A phenylalanine projected from a loop of the target, a bacterial phosphoesterase, and two helices of a 69-residue minibinder gathered around its ring. All structures and binding effects described here were predicted by computation, and none should be taken as an experimental result.

Target sequence: MKIGIISDTHNFFDPKIPKIFKGVDHILHAGDIGQPQIIHQLESIAPVTAVLGNTDVGLHYRQTEVVKLGGRKFLVHHIVDAQRPSEVLQRRLSRENPDVVVFGHTHKPFNELIGHTLYFNPGSAGKKRFSLPRTLAILHCDAKGIRPEYFDL

Starting binder sequence: MGSEKELIDLFYRFAERPPFRSPEDVRRMYRRLRRRFGRRYARRLLEFLRDDFYEGERGRWLAEVLREQ

In silico complex, binder last:
């Protein structure tokens, strides 16, 4: 199973996204979407689960989503401190006990296993900021595990 | 002038914790950034902070200072 992971589009849909995500089974958007058009364009590729980011206004998504994909539990939440989750998020993590936490906000790729949970940030897919990289990812999920693959935009 | 690497480090630090508690703090920050990196990069840093990280009152302070410059 291939899961497209994208975040922090900030109302910019890079024309490379459809090529990179071609053939993915599901897309997770970790927030700071922009306008609904971003999600509509992603939905033309695969089913989308999206959460609100701190800059999203007037969108009808939840702040946290929990979904089962490829026999694994994914929790999606925009702002996550992997080393010290907020009290509210920590309670949710304890209750859900996800295999993967997908987040955004920092615009920095993050890929670390903490305990039995993979904490994963795909980076920012929005417009270029200085010389900072722009990225998205595919998580390859099978019975053997999860293999992240980053793509440069 | 300061380096782009230094500017990027500041951008991430400022995104994580606001270095300002008022519009006047934003003006002071902008003047220091302009002196160190030039007007273009100083403006771009404030624009990115406003667009990507700060909503509400802090976003309005950034917008106010940007209009003045």
């Amino acid at each position: 199973m291939k899961i497209g992971i994208i975040s922090d589009t900030h109302n910019f849909f890079d024309p490379k996204i459809p090529k990179i995500f071609k053939g993915v089974d599901h897309i997770l958007h970790a927030g700071d979407i922009g306008q609904p058009q971003i999600i509509h364009q992603l939905e033309s590729i695969a089913p989308v689960t999206a959460v609100l980011g701190n800059t999203d206004v007037g969108l009808h998504y939840r702040q946290t989503e929990v979904v089962k994909l490829g026999g694994r539990k994914f929790l999606v939440h925009h702002i996550v401190d992997a080393q010290r989750p907020s009290e509210v998020l920590q309670r949710r993590l304890s209750r859900e006990n996800p295999d993967v936490v997908v987040f955004g906000h920092t615009h920095k790729p993050f890929n670390e296993l903490i305990g039995h949970t993979l904490y994963f940030n795909p980076g920012s897919a929005g417009k270029k900021r200085f010389s900072l990289p722009r990225t998205l990812a595919i998580l390859h999920c099978d019975a053997k595990g999860i293999r992240p693959e980053y793509f440069d935009l | 002038m300061g380096s782009e690497k230094e500017l990027i480090d500041l951008f991430y630090r400022f995104a994580e914790r606001p270095p300002f508690r008022s519009p006047e703090d934003v003006r002071r920050m902008y003047r220091r950034l302009r002196r160190r990196f030039g007007r273009r990069y100083a403006r771009r840093l404030l624009e990115f902070l406003r667009d990507d990280f700060y909503e509400g009152e802090r976003g309005r302070w950034l917008a106010e200072v940007l209009r003045e410059q």

That ring, target Phe130, was surrounded by Glu4, Leu7, Ile8 and Phe11 of binder helix 1 and by side chains of helix 3, including Arg44 and Phe48. Further along helix 3, Asp52 paired with target Arg129, and Phe53 lay against target His105 and His107. Each step altered the best binder so far, called the current lead.

The first step put tyrosine in place of Phe11 and leucine in place of Arg44, and computed binding went up sharply. Tyr11 kept the ring contacts with target Phe130 and Leu132 and added a hydrogen bond to target His107, while Leu44 largely withdrew from Phe130. The new hydroxyl was a plausible source of the gain, although neither replacement was tested alone. Both were carried forward.

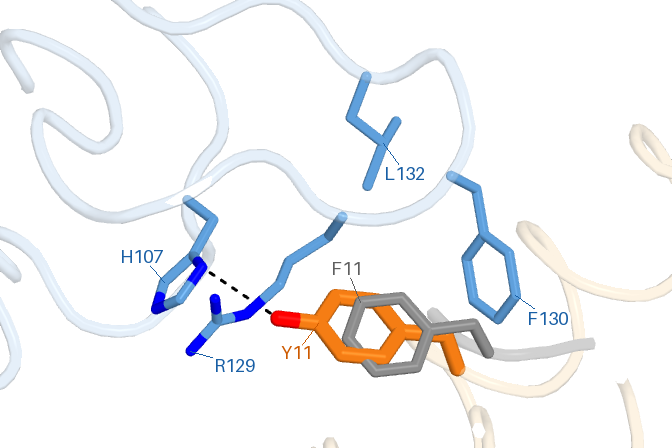
Tyrosine in place of Phe11 near target His107, Arg129, Phe130 and Leu132, with the old side chain gray, the new one orange and target residues blue. Each close-up shows one of several predicted models, with close polar atoms joined by dashes; the text goes by what most predictions agree on, which may be fewer bonds.

With isoleucine in place of Leu45 and valine in place of Phe53, both in helix 3, the design was predicted to bind far worse. Leu45 had rested on target Phe130, while Phe53 had covered target His105 and His107 and made a backbone hydrogen bond to target Asn54. The variant could not be placed reliably, so its contacts were unknown, and the pair was dropped.

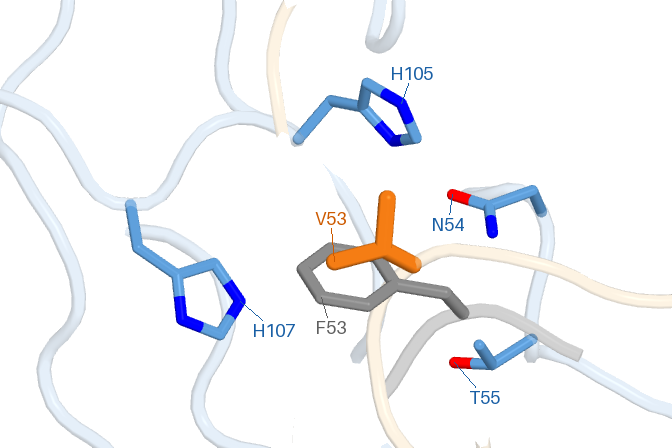
Valine in place of Phe53, with target Asn54, His105 and His107.

Phenylalanine in place of Tyr12, in helix 1, was predicted to be beneficial and entered the current lead. Either ring lay against target Lys108 and Leu132, so the contacts did not explain the gain. Possibly a less polar ring better suited the leucine and the hydrocarbon stem of the lysine.

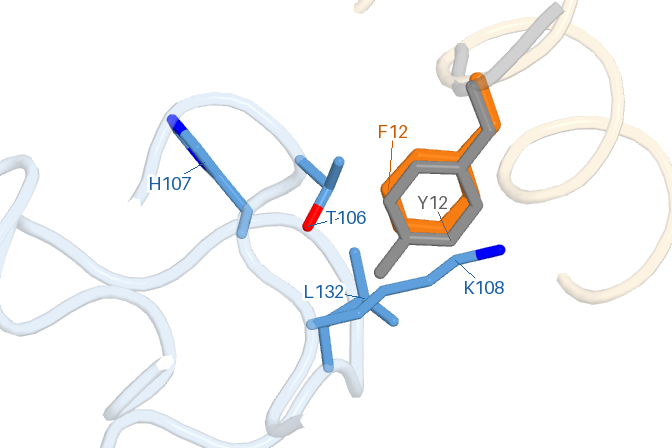
Phenylalanine in place of Tyr12, beside target Lys108 and Leu132.

Serine in place of Phe48 sent computed binding down steeply and was discarded. The ring had spanned target Arg129 and Phe130, whereas serine reached only the arginine. Binder Leu44 now met target Phe130, and binder Asp51 formed a salt bridge with target Arg129, but these apparently could not make up for the lost aromatic surface.

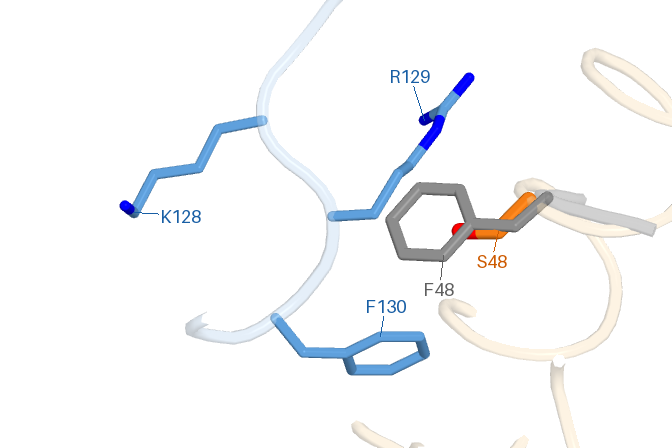
Serine in place of Phe48, with target Lys128, Arg129 and Phe130.

Arginine in place of Asp52 was predicted to be strongly deleterious. The aspartate had touched target His107 and formed a salt bridge with target Arg129. No dependable pose emerged for the variant, but the charge reversal presumably turned an attraction into a repulsion. Asp52 stayed.

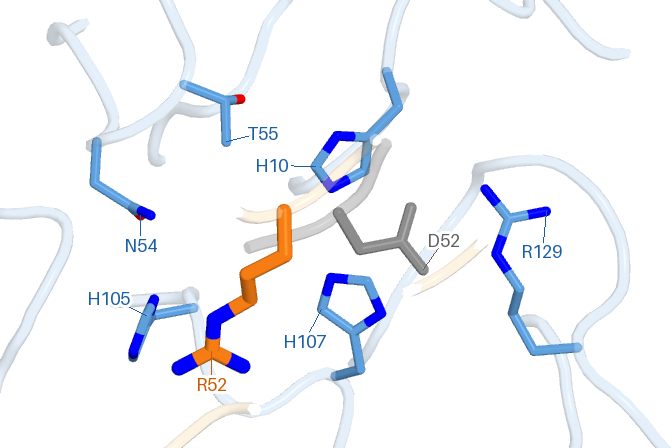
Arginine in place of Asp52, overlaid on the earlier design's pose near target His107 and Arg129.

The next step put isoleucine in place of Phe48, and the variant was predicted to bind much worse. Its position on the target was uncertain. Hydrophobicity alone seemed insufficient here, perhaps because a branched side chain could not lie along target Arg129 and Phe130 as the flat ring had. The current lead stood.

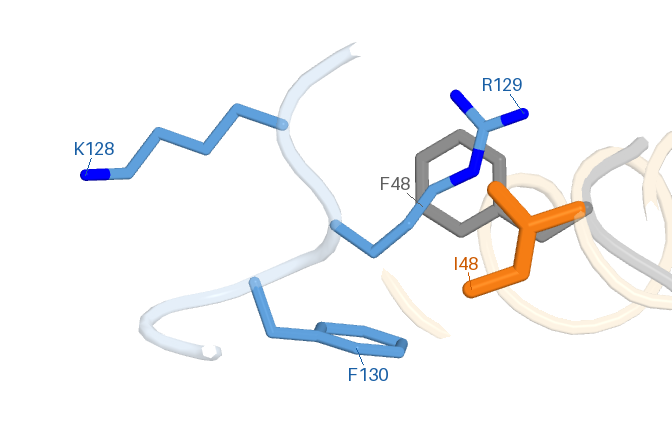
Isoleucine in place of Phe48, beside target Arg129 and Phe130.

With isoleucine in place of Leu45 as the only replacement, computed binding went down. Isoleucine merely grazed target Phe130, where leucine had packed, and binder Tyr11 lost its hydrogen bond to target His107. Branching closer to the backbone may have disturbed the fit, and leucine was retained. The loss was smaller than that of the earlier pair, suggesting that valine at position 53 had added harm of its own.

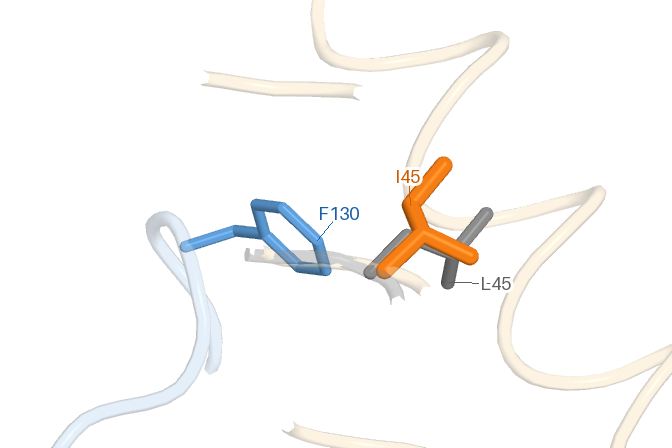
Isoleucine in place of Leu45, next to target Phe130.

Histidine in place of Tyr11, together with methionine in place of Phe48, was predicted to be highly deleterious. Both original rings had contacted target Arg129 and Phe130, and Tyr11 had also reached target Leu132 and hydrogen-bonded to target His107. The variant had no reliable pose, and the loss could not be divided between the replacements. Neither was kept.

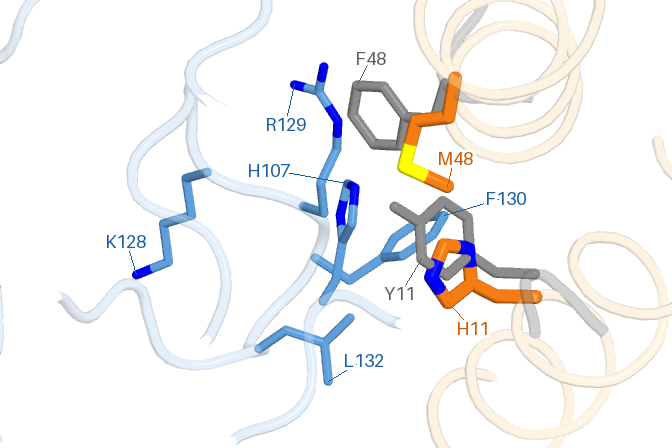
Histidine in place of Tyr11 and methionine in place of Phe48, overlaid on the earlier design's pose near target His107, Arg129, Phe130 and Leu132.

Alanine in place of Glu55, in a binder loop, came with phenylalanine in place of Leu62, in helix 4, and computed binding went up. Glu55 had leaned on target Val57, whereas alanine only brushed target Asn54. Position 62 made no lasting target contact in either form. The contacts offered no clear explanation, though removing a charge from beside a nonpolar valine may have helped. Both replacements joined the current lead.

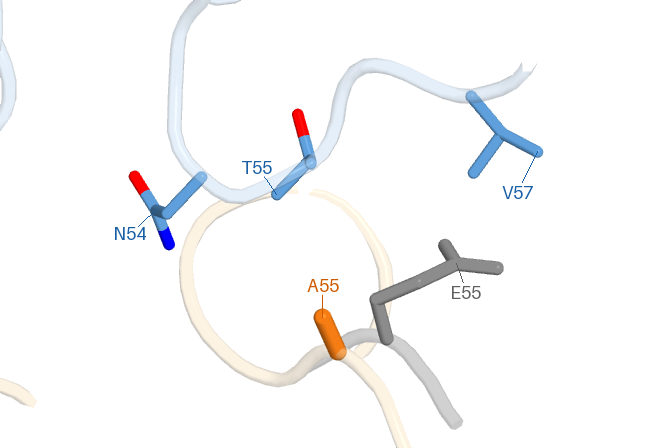
Alanine in place of Glu55, with target Asn54, Thr55 and Val57.

A design with tyrosine in place of both Asp51 and Phe53, in helix 3, was predicted to bind worse. The backbone of Asp51 had hydrogen-bonded to target His10; Tyr51 instead lay against that histidine and bonded to its backbone. Tyr53 preserved the contacts of phenylalanine and added a hydrogen bond to the backbone of target His105. These richer contacts did not account for the loss, and the pair was set aside.

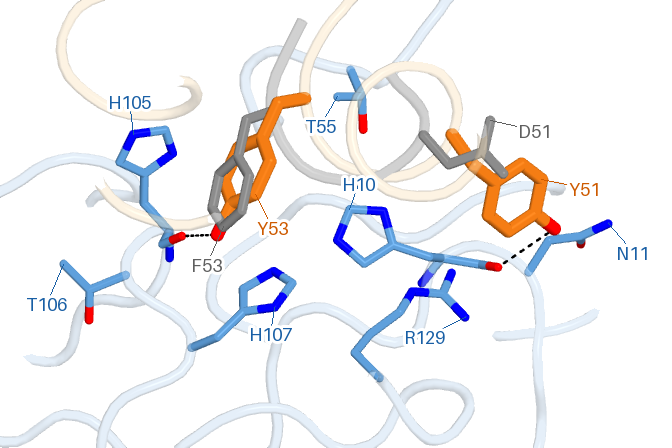
Tyrosine in place of Asp51 and of Phe53, near target His10, His105 and His107.

Glutamate in place of Asp52 brought computed binding far down and was rejected. The charge was conserved, yet the variant found no convincing pose. By inference, lying against target His107 while pairing with target Arg129 depended on the shorter reach of aspartate as well as its charge.

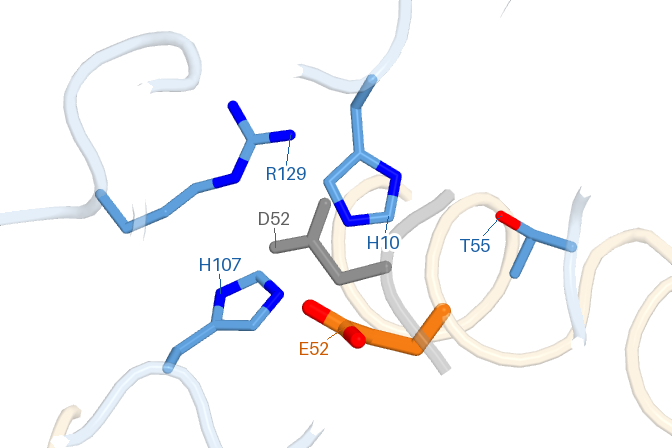
Glutamate in place of Asp52, overlaid on the earlier design's pose near target His10, His107 and Arg129.

Proline in place of Asp52 was predicted to be severely deleterious. Proline touched target His10 instead of His107 and Arg129, and binder Asp51 took over the salt bridge. Elsewhere, Tyr11 lost its hold on target His107 and Leu132, and Leu45 left target Phe130, although Phe12 gained contact with His107. Lacking both a carboxylate and a backbone amide hydrogen, proline probably unsettled the helix and the wider interface. The current lead was unchanged.

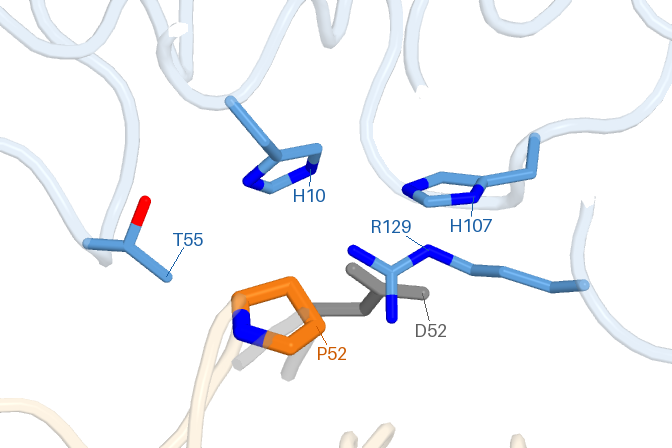
Proline in place of Asp52, with target His10, His107 and Arg129.

Leucine in place of Phe62, a return to the starting residue, was predicted to be neutral. Neither side chain engaged the target consistently. Because this variant still carried Ala55, it pointed to the alanine as the source of the earlier paired gain. The current lead kept Phe62.

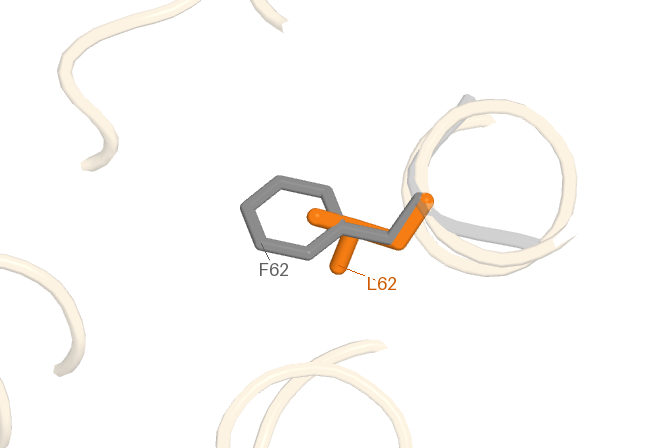
Leucine in place of Phe62, with no target residue near enough to be drawn.

With histidine in place of Glu4, in helix 1, the binder was predicted to bind worse. Glutamate had lain against target Phe130 and Ser131, hydrogen-bonding to both the backbone and the side chain of the serine. Histidine kept no stable contact, probably because its shorter, stiffer side chain could not stand in for the carboxylate. Glu4 remained.

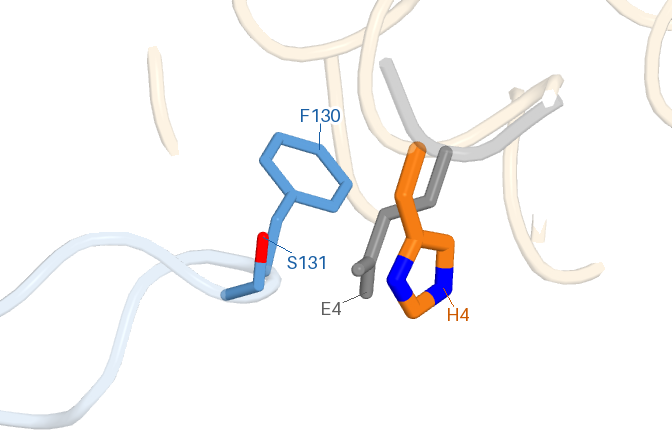
Histidine in place of Glu4, beside target Phe130 and Ser131.

Another step combined valine in place of Phe48 with glutamate in place of Asp51, and computed binding went down greatly. Valine still touched target Arg129 and Phe130, while Glu51 kept the backbone hydrogen bond to target His10 and added a salt bridge to Arg129. Binder Leu44 also gained contact with Phe130, and the backbone of binder Asp52 bonded to His10. The contacts left the decline unexplained, though it matched every other variant lacking the ring at position 48. Both replacements were dropped.

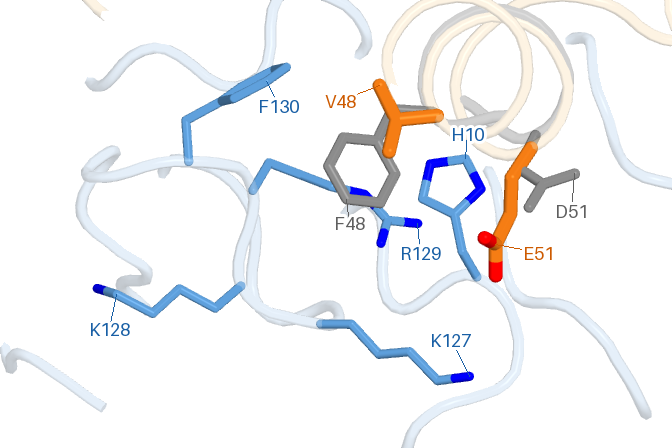
Valine in place of Phe48 and glutamate in place of Asp51, near target His10, Arg129 and Phe130.

Arginine in place of Gly59, in helix 4, was predicted to be beneficial and was adopted. Glycine had made no persistent contact, and arginine only skimmed target Thr55, too little to explain the gain. Exchanging a flexible glycine for a residue that favors helices may have steadied the binder.

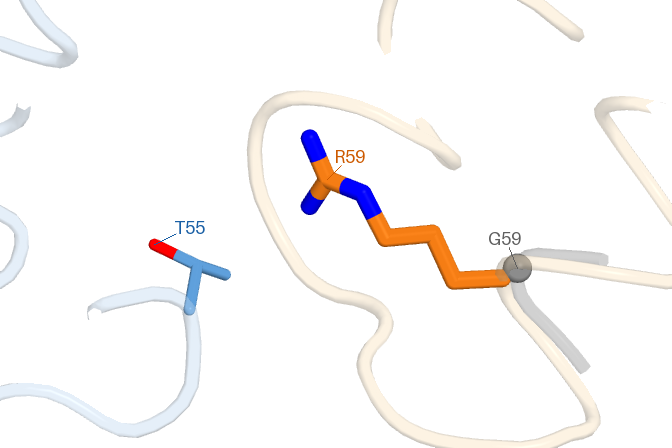
Arginine in place of Gly59, next to target Thr55.

This variant was the best overall and was predicted to bind far better than the starting design. It carried the replacements Tyr11, Phe12, Leu44, Ala55, Arg59 and Phe62.

Final binder sequence: MGSEKELIDLYFRFAERPPFRSPEDVRRMYRRLRRRFGRRYARLLLEFLRDDFYAGERRRWFAEVLREQ

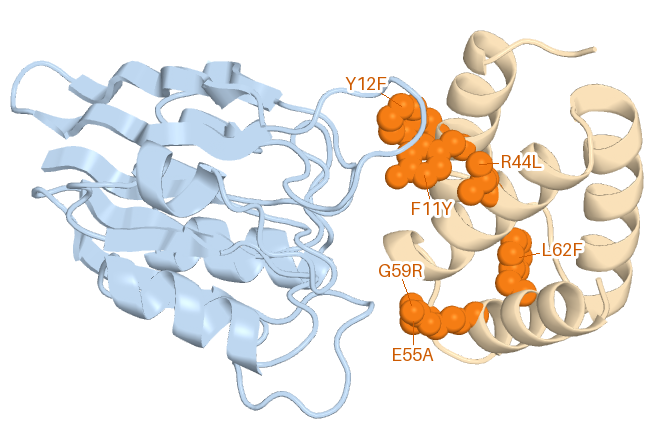
The whole final complex, with the target pale blue, the binder pale orange and side chains that differ from the start as orange spheres.

The predictions favored a binder that enclosed target Phe130 with Leu7, Ile8, Tyr11, Leu45 and Phe48. They preferred an aromatic ring at position 48, leucine over isoleucine at 45, and phenylalanine at 12 against target Lys108 and Leu132. Polar anchors flanked this core: Glu4 at target Ser131, the Tyr11 hydroxyl at target His107, and the short, acidic Asp52 at target Arg129. Phe53 covered target His105 and His107, while alanine at 55 and arginine at 59 suited the rim. The predictions disfavored removing the ring at 48, changing the charge or length of Asp52, or giving up the carboxylate at 4, and extra hydrogen bonds or salt bridges did not by themselves ensure better computed binding.